Editing a minibinder against an SH2 domain

The chemical problem at this site is that charged and nonpolar surfaces have to be satisfied together. The target, an SH2 domain-containing protein from Percomorphaceae, presents arginines and hydroxyl groups, a strand bearing aromatic side chains, and a helix with both acidic and basic residues. A binder has to cover the nonpolar parts while offering partners to the polar groups it takes out of water.

Target sequence: MEREGLFIQSIYYGKIGSVVTERLLERFGQDGSFLLRDSETVQGAYCLCVRKAPFVYTYRLSHSTSGWSLQDSGESLRRFEALESLINHYRRVTVTRVGIVPLIAPLNKTQIPDSICEEFLYLEMSSGSSKT

Starting binder, 82 residues: QEPRPPGALSEDPEFQRDKVRVYRELSDRSPARFLAPLERIVRRYPEDGANIVRILRRHGFLEVAAELAEFVAREAERRLRQ

Predicted structure:
């Protein structure tokens, strides 16, 4: 991610998990809002997360020497040299053609107060299955 | 059934495909047709049924949420008898 441009950096939230992602998109986003985060299940992989009430839709991103691709897009062979190009492509397509909820409005990190982001990460850690 | 690691549901391709089916029913403005794909989700992910009902209520899908809540309860009862 550090090699990506300013746009990608502005929507890349790192390791925040699915619960924090849903809360951020619900509180600060709207339908069509999206962000990037680390995968919780595949180390080194990333997720593109898109809000469309009542759900957040999560698509895993693959990166190889052949470029970026979005899993389960219906276009499994389509690859993009830059991640921003991938996002721009899927902002133009519809669910009926490619099985992806439309990407309308990026959720920029600058729209979210740092104290709120820290609070959500704390709540995710506290909401784990173990209690003391 | 295997124990599910954190984040596995949100990244499961079948879960995303079922949610896309719900999205298409919303786009067709056919609320009664929501239930079938939601029931499929609950059957596949029974531990998450109550949370899905809560999400539907929060977003104002109250009639569908009530019907799904009844389905969640029936599925829980059915599994206890197996």
């Amino acid at each position: 991610m550090e090699r990506e441009g300013l746009f990608i950096q502005s929507i890349y939230y790192g390791k925040i998990g699915s619960v924090v992602t849903e809360r951020l998109l619900e509180r600060f986003g709207q339908d069509g809002s999206f962000l990037l985060r680390d995968s919780e299940t595949v180390q080194g992989a990333y997720c593109l997360c898109v809000r469309k009430a009542p759900f957040v839709y999560t698509y895993r991103l693959s990166h190889s020497t052949s470029g970026w691709s979005l899993q389960d897009s219906g276009e499994s062979l389509r690859r993009f040299e830059a991640l921003e190009s991938l996002i721009n492509h899927y902002r133009r397509v519809t669910v009926t053609r490619v099985g992806i909820v439309p990407l309308i409005a990026p959720l920029n990190k600058t729209q979210i107060p740092d104290s709120i982001c820290e609070e959500f990460l704390y709540l995710e850690m506290s909401s784990g299955s173990s209690k003391t | 059934q295997e124990p599910r690691p954190p984040g596995a549901l949100s990244e499961d391709p079948e879960f995303q495909r079922d949610k896309v089916r719900v999205y298409r029913e919303l786009s067709d403005r056919s609320p009664a047709r929501f239930l079938a794909p939601l029931e499929r989700i609950v059957r596949r992910y029974p531990e998450d049924g109550a949370n899905i009902v809560r999400i539907l209520r929060r977003h104002g899908f109250l009639e569908v949420a009530a019907e799904l809540a009844e389905f969640v309860a029936r599925e829980a009862e059915r599994r206890l008898r197996q």

All structures and binding outcomes here come from computational prediction, and none has been measured. Initially, a binder loop lies against target Arg37 and Arg60, the binder's first helix follows the target strand from Phe55 to Thr58, and its second and third helices gather around target Pro54 and Phe55. Every edit is made in the binder, and each design is compared with the parent sequence, meaning the best so far.

1. Glutamine in place of Ser10 and glutamate in place of Arg24 increase predicted affinity. Loop residue 10 gives up a hydrogen bond to target Arg37 and rests on target Ser18, while residue 24, in the first helix, lets go of target Val95. These contacts do not readily explain the gain. Both edits are carried forward.

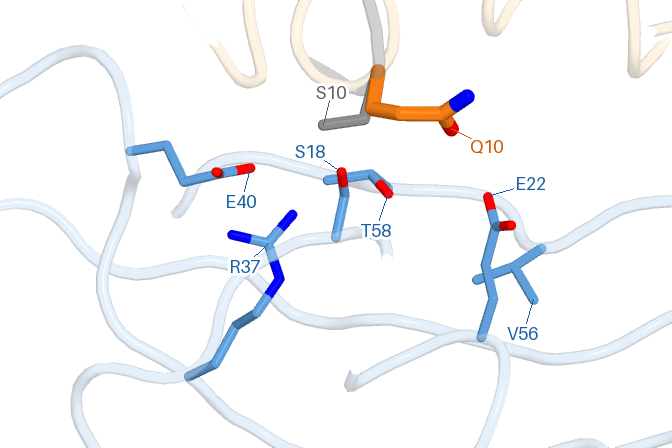
Glutamine (orange) in place of Ser10 (gray), with target residues in blue, including Ser18 and Arg37. Only one of the repeated predictions is pictured each time, with dashes for its possible hydrogen bonds; a bond that most other predictions lack is treated as absent in the text.

2. Proline in place of Gly7 and asparagine in place of Arg58 are predicted to weaken binding greatly. Gly7 only grazes the target, but Arg58, in the third helix, forms a salt bridge with target Glu26. No reliable complex emerges, perhaps because that charge is lost or because proline restricts the binder loop.

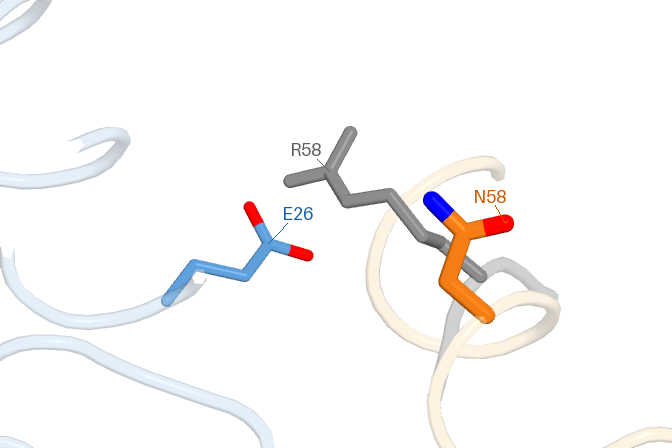
Asparagine in place of Arg58, with target Glu26.

3. With aspartate in place of Glu11, phenylalanine in place of Lys19 and glutamine in place of Tyr23, predicted affinity decreases sharply. In the parent sequence, loop residue Glu11 pairs with target Arg37 and Arg60 and hydrogen-bonds to target Ser39 and Thr41. From the first helix, Lys19 bonds to the backbone of target Val56, and Tyr23 lies against target Lys52, Val101 and Pro102. The design cannot be placed with confidence, and any of the edits could be responsible.

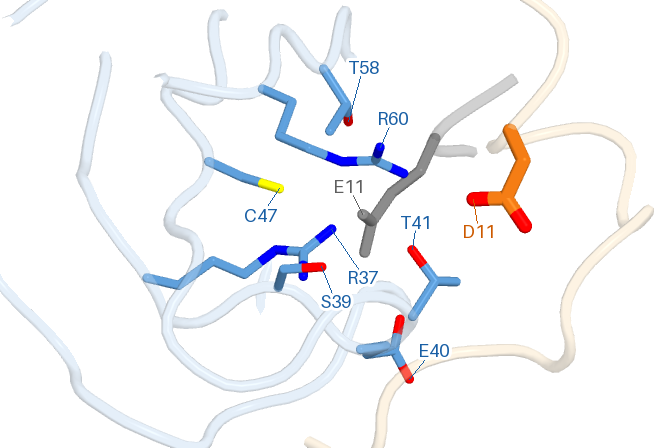
Aspartate in place of Glu11, overlaid on the parent pose, with target Arg37, Ser39, Thr41 and Arg60.

4. Aspartate in place of Glu11 with leucine in place of Ile55 is computed to be strongly unfavorable. The binding mode becomes uncertain. Leucine preserves the hydrophobic character that Ile55 presents to target Pro54, so suspicion falls on aspartate, which is a methylene shorter than glutamate and may not reach both target arginines.

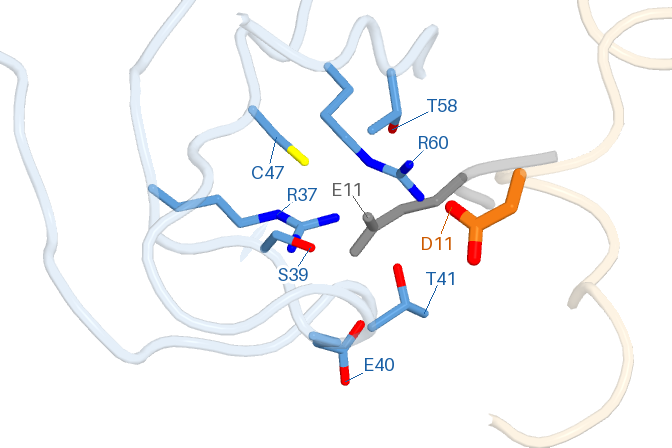
Aspartate in place of Glu11, superimposed on the parent pose, with target Arg37, Cys47 and Arg60.

5. Glutamate in place of Arg17 and tyrosine in place of Leu38 are expected to reduce affinity greatly. Arg17 sits at the edge of contact with target Asp72, and Leu38, in the second helix, leans on target Phe55. Repulsion between acids and crowding between rings are both plausible, but there is no trustworthy pose in which to check them.

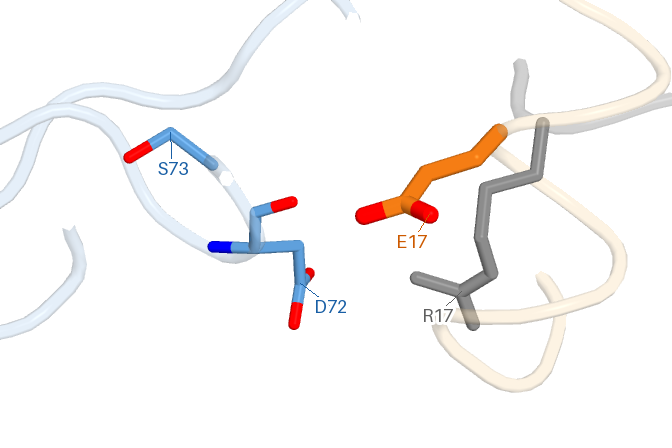
Glutamate in place of Arg17, overlaid on the parent pose, with target Asp72 and Ser73.

6. Predicted affinity decreases steeply with aspartate in place of Glu11 and arginine in place of Leu26. Leu26, in a loop, merely brushes target Ala53 and has little contact to lose. The design finds no definite orientation, which again points toward the shortened acid, although aspartate has not been tried alone.

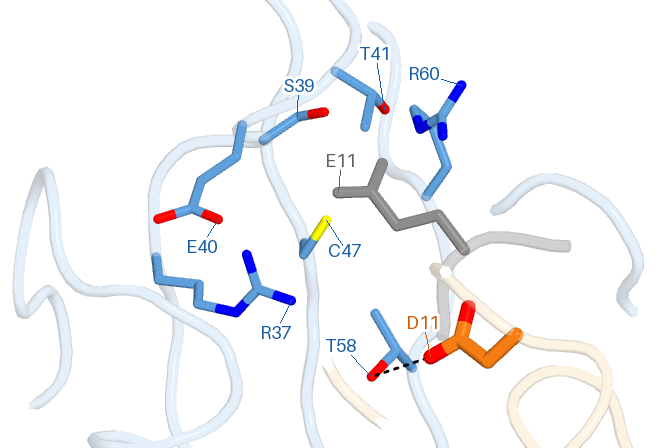
Aspartate in place of Glu11, with target Arg37, Ser39, Thr41 and Arg60.

7. Leucine in place of Val20, histidine in place of Tyr23 and asparagine in place of His59 are predicted to strengthen binding greatly. Where Val20 rests on target Tyr57, Leu20 makes a backbone hydrogen bond to it and reaches target Val95 and Gly99. His23 stays against target Lys52 and adds hydrogen bonds to target Tyr57 and the backbone of target Lys52 and Ala53. Asn59, in the third helix, keeps contact with target Pro54 and bonds to its backbone and to target Glu26. Supplementing packing with hydrogen bonds probably helps, though the credit cannot be divided. All three edits enter the parent sequence.

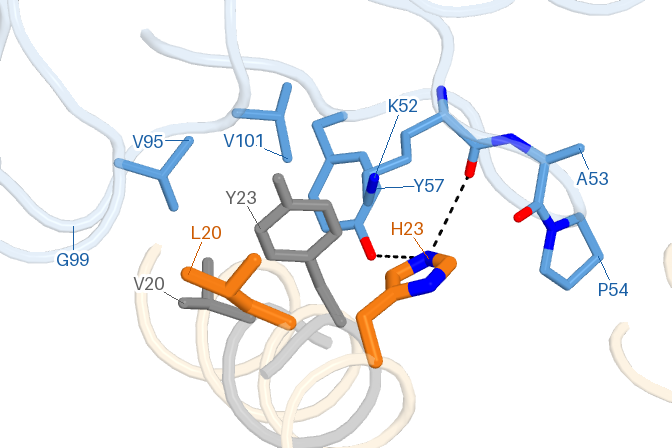
Histidine in place of Tyr23 and leucine in place of Val20, with target Lys52, Ala53, Tyr57, Val95 and Gly99.

8. Glutamate in place of Ile55 with lysine in place of Asn59 is computed to be highly unfavorable. New salt bridges do form, from Glu55 to target Arg23 and from Lys59 to target Glu22. However, residue 55 leaves target Phe55 and brings its charge near target Glu22 and Glu26, residue 59 loses its bond to target Glu26, and binder Arg58 loses its bridge to target Glu22. The new ion pairs apparently cannot cover these costs.

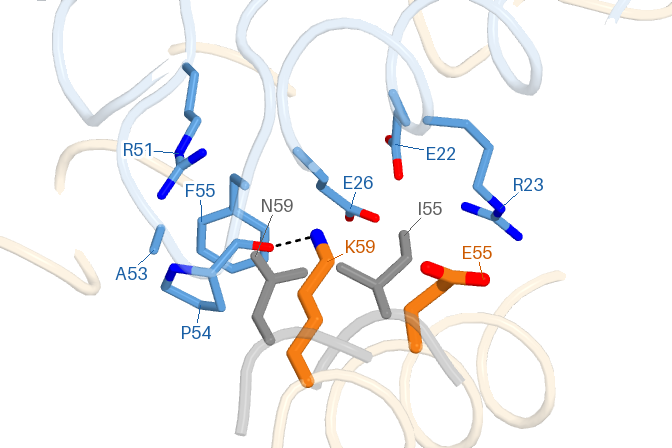
Lysine in place of Asn59 and glutamate in place of Ile55, with target Glu22, Arg23, Glu26 and Phe55.

9. Asparagine in place of Pro13 and valine in place of Lys19 decrease predicted affinity. Residue 13, early in the first helix, loses its contact with target Asp72. Val19 still meets target Phe55 and Tyr57, but the hydrogen bonds to target Val56 and Tyr57 disappear and the binder shifts. This suggests that lysine supplies a polar attachment as well as a hydrocarbon stem.

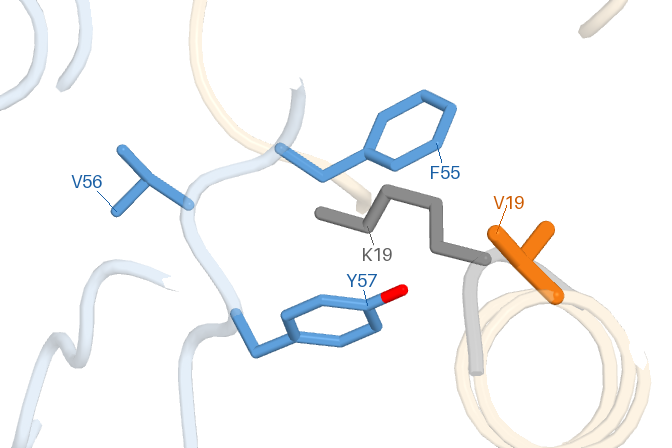
Valine in place of Lys19, with target Phe55, Val56 and Tyr57.

10. Arginine in place of Lys19 and methionine in place of Phe61 are expected to reduce affinity severely. No dependable pose results. Arginine retains the charge, but its broad guanidinium may fit poorly where lysine meets the target strand. Methionine, meanwhile, removes the ring with which a binder loop covers target Ala53 and Pro54.

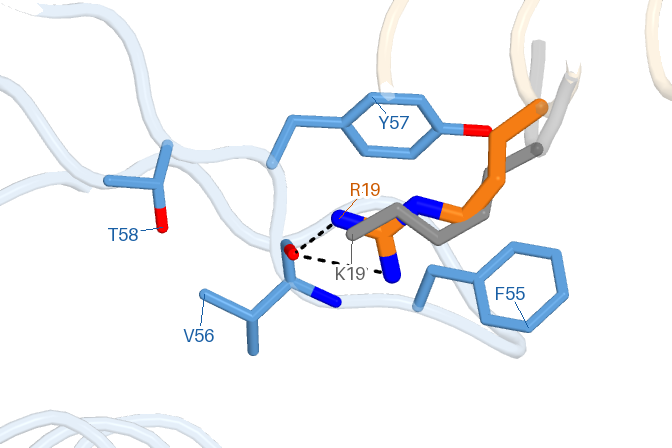
Arginine in place of Lys19, with the target strand from Phe55 to Thr58.

11. Aspartate in place of Glu11 and threonine in place of Leu56 are predicted to weaken binding greatly. The binder's placement is unresolved. Besides the shorter reach toward the target arginines, a small polar side chain now replaces the leucine lying on target Pro54, and its branching may also unsettle the third helix.

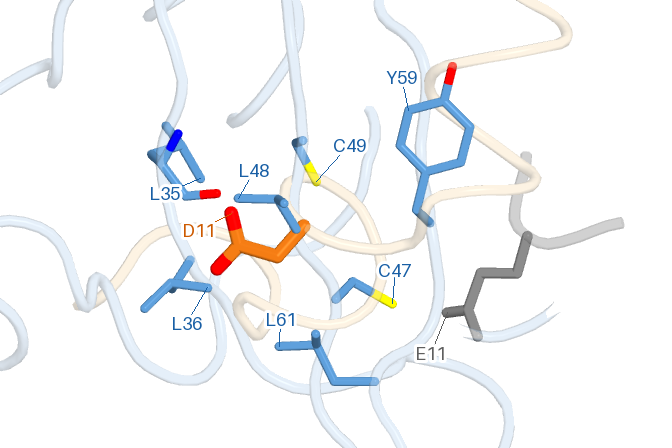
Aspartate in place of Glu11, overlaid on the parent pose, with target Leu36, Cys47, Cys49 and Tyr59.

12. Leucine in place of Ile41 and threonine in place of Ile55 are expected to enhance affinity. Residue 41, in the second helix, comes just within reach of target Phe55. Thr55 trades isoleucine's packing on that ring for glancing contacts with it and with target Glu22, Glu26 and Pro54. A small neutral side chain may suit this border between acids and rings, but some contacts elsewhere are lost and the cause remains unclear. Both edits are kept.

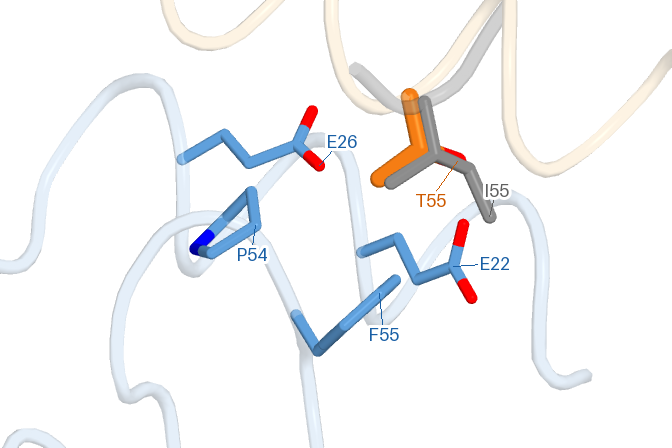
Threonine in place of Ile55, with target Glu22, Glu26, Pro54 and Phe55.

13. With glycine in place of Gln10 and histidine in place of Asn59, predicted affinity decreases. Glycine gives up the contact with target Ser18 and may loosen the loop. His59 still bonds to target Glu26 but lacks asparagine's hydrogen bonds to target Arg51 and the backbone of target Pro54. Either loss could account for the result.

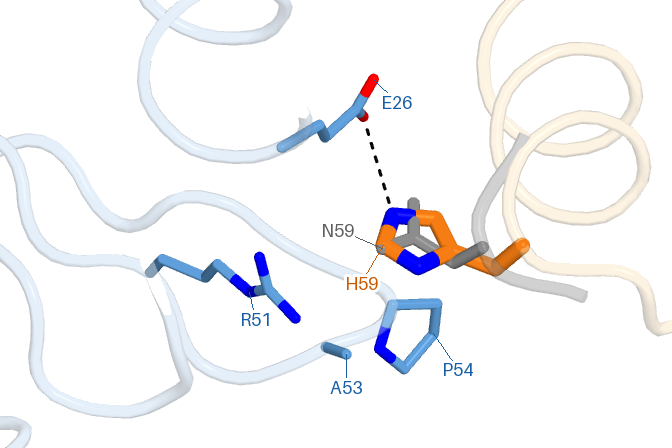
Histidine in place of Asn59, with target Glu26, Arg51, Ala53 and Pro54.

14. Arginine in place of Ala8 and asparagine in place of Pro13 leave predicted affinity essentially unchanged. Loop residue 8 skims target Thr41 either way. Asn13 maintains contact with target Asp72 and adds a hydrogen bond to the backbone of target Gln71. Its tolerance here suggests that valine is the costlier edit in design 9. The parent sequence stays as it is.

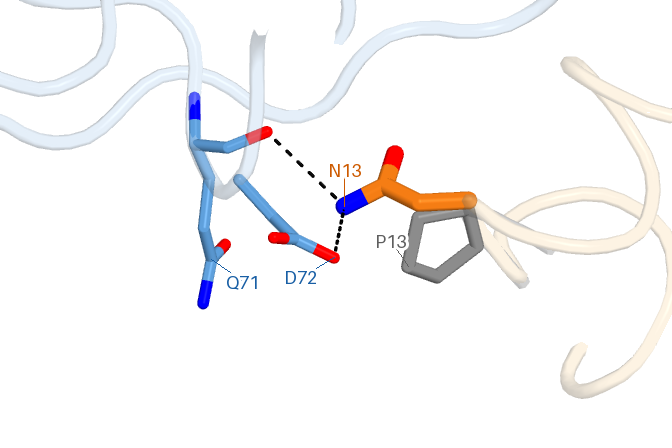
Asparagine in place of Pro13, with target Gln71 and Asp72.

15. Histidine in place of Gln16 with valine in place of Phe61 is computed to be very unfavorable. His16, in the first helix, preserves the bond to the backbone of target Thr58 but no longer meets target Tyr59. Val61 hardly reaches target Pro54, and nearby binder Asn59 loses its bond to target Arg51 and its packing against target Glu26. Thinner coverage in both places is a likely cause.

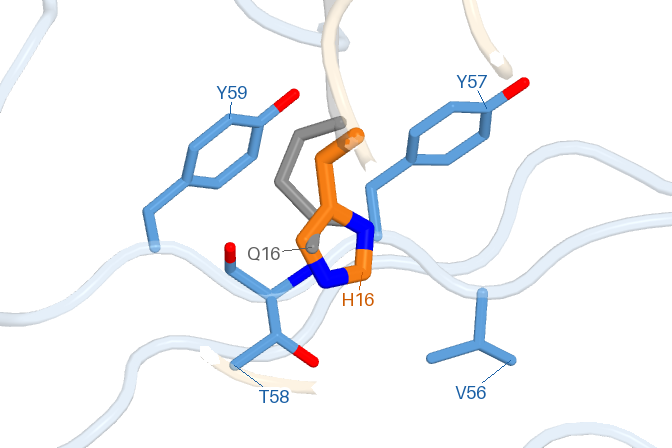
Histidine in place of Gln16, with target Val56, Tyr57, Thr58 and Tyr59.

16. Predicted affinity increases with phenylalanine in place of Leu26 and glutamate in place of Arg33. Neither the loop position nor the second-helix position has a lasting target contact before or after, so the interface offers no explanation. An effect on the binder's own fold is possible. Both edits are carried forward.

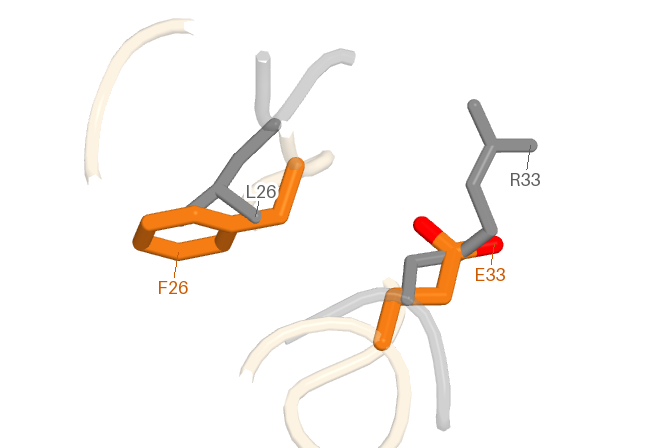
Phenylalanine in place of Leu26 and glutamate in place of Arg33, with no target residue near enough to draw.

17. Tyrosine in place of Phe61 and alanine in place of Leu80 are computed to be about neutral. Tyrosine covers target Pro54 as phenylalanine does, consistent with the ring being the useful feature. Residue 80, in the fourth helix, does not engage the target in either form. Neither edit is adopted.

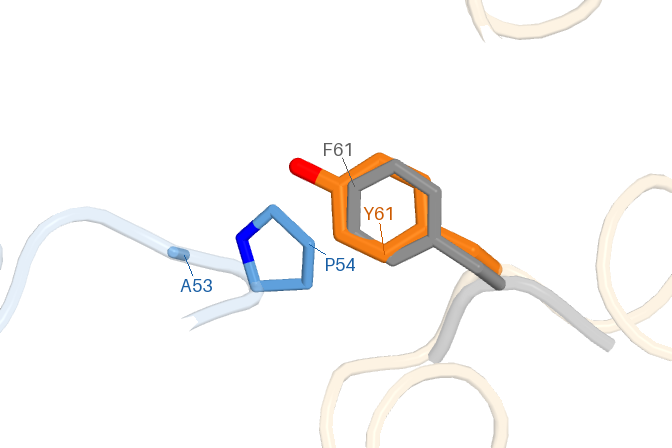
Tyrosine in place of Phe61, with target Ala53 and Pro54.

18. Glutamine in place of Glu11, lysine in place of Leu20 and alanine in place of Leu38 are predicted to weaken binding drastically. There is no convincing complex to inspect, and each edit is suspect. Glutamine has glutamate's length but no charge for the target arginines, lysine brings a charge where leucine meets target Tyr57 and Ile100, and alanine is probably too short for target Phe55.

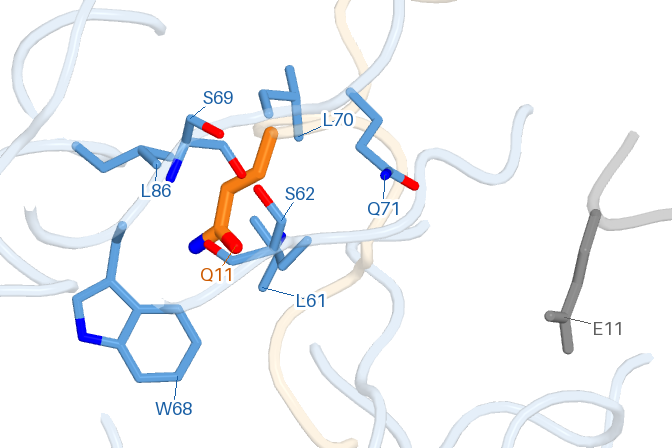
Glutamine in place of Glu11, overlaid on the parent pose, with target Leu61, Trp68, Leu70 and Gln71.

The best overall is design 16, which combines the edits of designs 1, 7, 12 and 16. Its interface is modelled with confidence, and its predicted affinity is far above that of the starting binder.

Final sequence: QEPRPPGALQEDPEFQRDKLRVHEEFSDRSPAEFLAPLERLVRRYPEDGANIVRTLRRNGFLEVAAELAEFVAREAERRLRQ

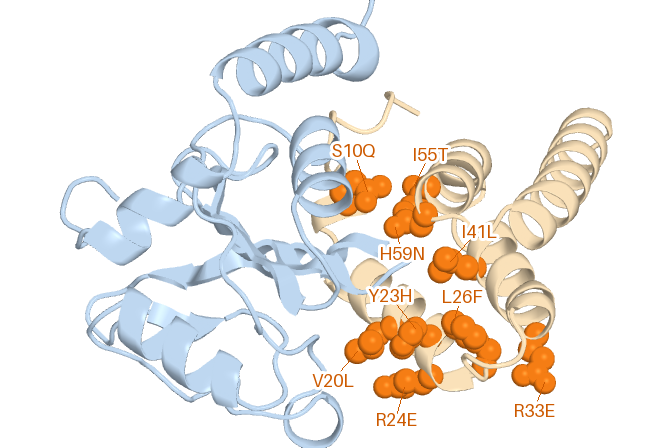
The final complex, with the target pale blue, the binder pale orange and side chains that differ from the start as orange spheres.

The predictions favor a binder with glutamate at position 11, offering both charge and reach to target Arg37, Arg60, Ser39 and Thr41. Every design that shortens or neutralizes it fares much worse, although always alongside other edits. Along the target strand, they favor Gln16 and Lys19, which combine packing with hydrogen bonds to the target backbone, followed by leucine at 20 and histidine at 23, whose benefit is seen only together with Asn59.

Around target Pro54 and Phe55, the preferred binder surface is nonpolar, with leucines at 38 and 56 and an aromatic ring at 61. Toward target Glu22 and Glu26 it turns polar, with arginine at 58 for salt bridges, asparagine at 59 for hydrogen bonds and a small neutral residue at 55. The predictions argue against acids at binder positions 17 and 55, where target carboxylates lie nearby, against replacing Lys19 or removing the ring at 61, and against gaining a salt bridge at the expense of existing packing and hydrogen bonds.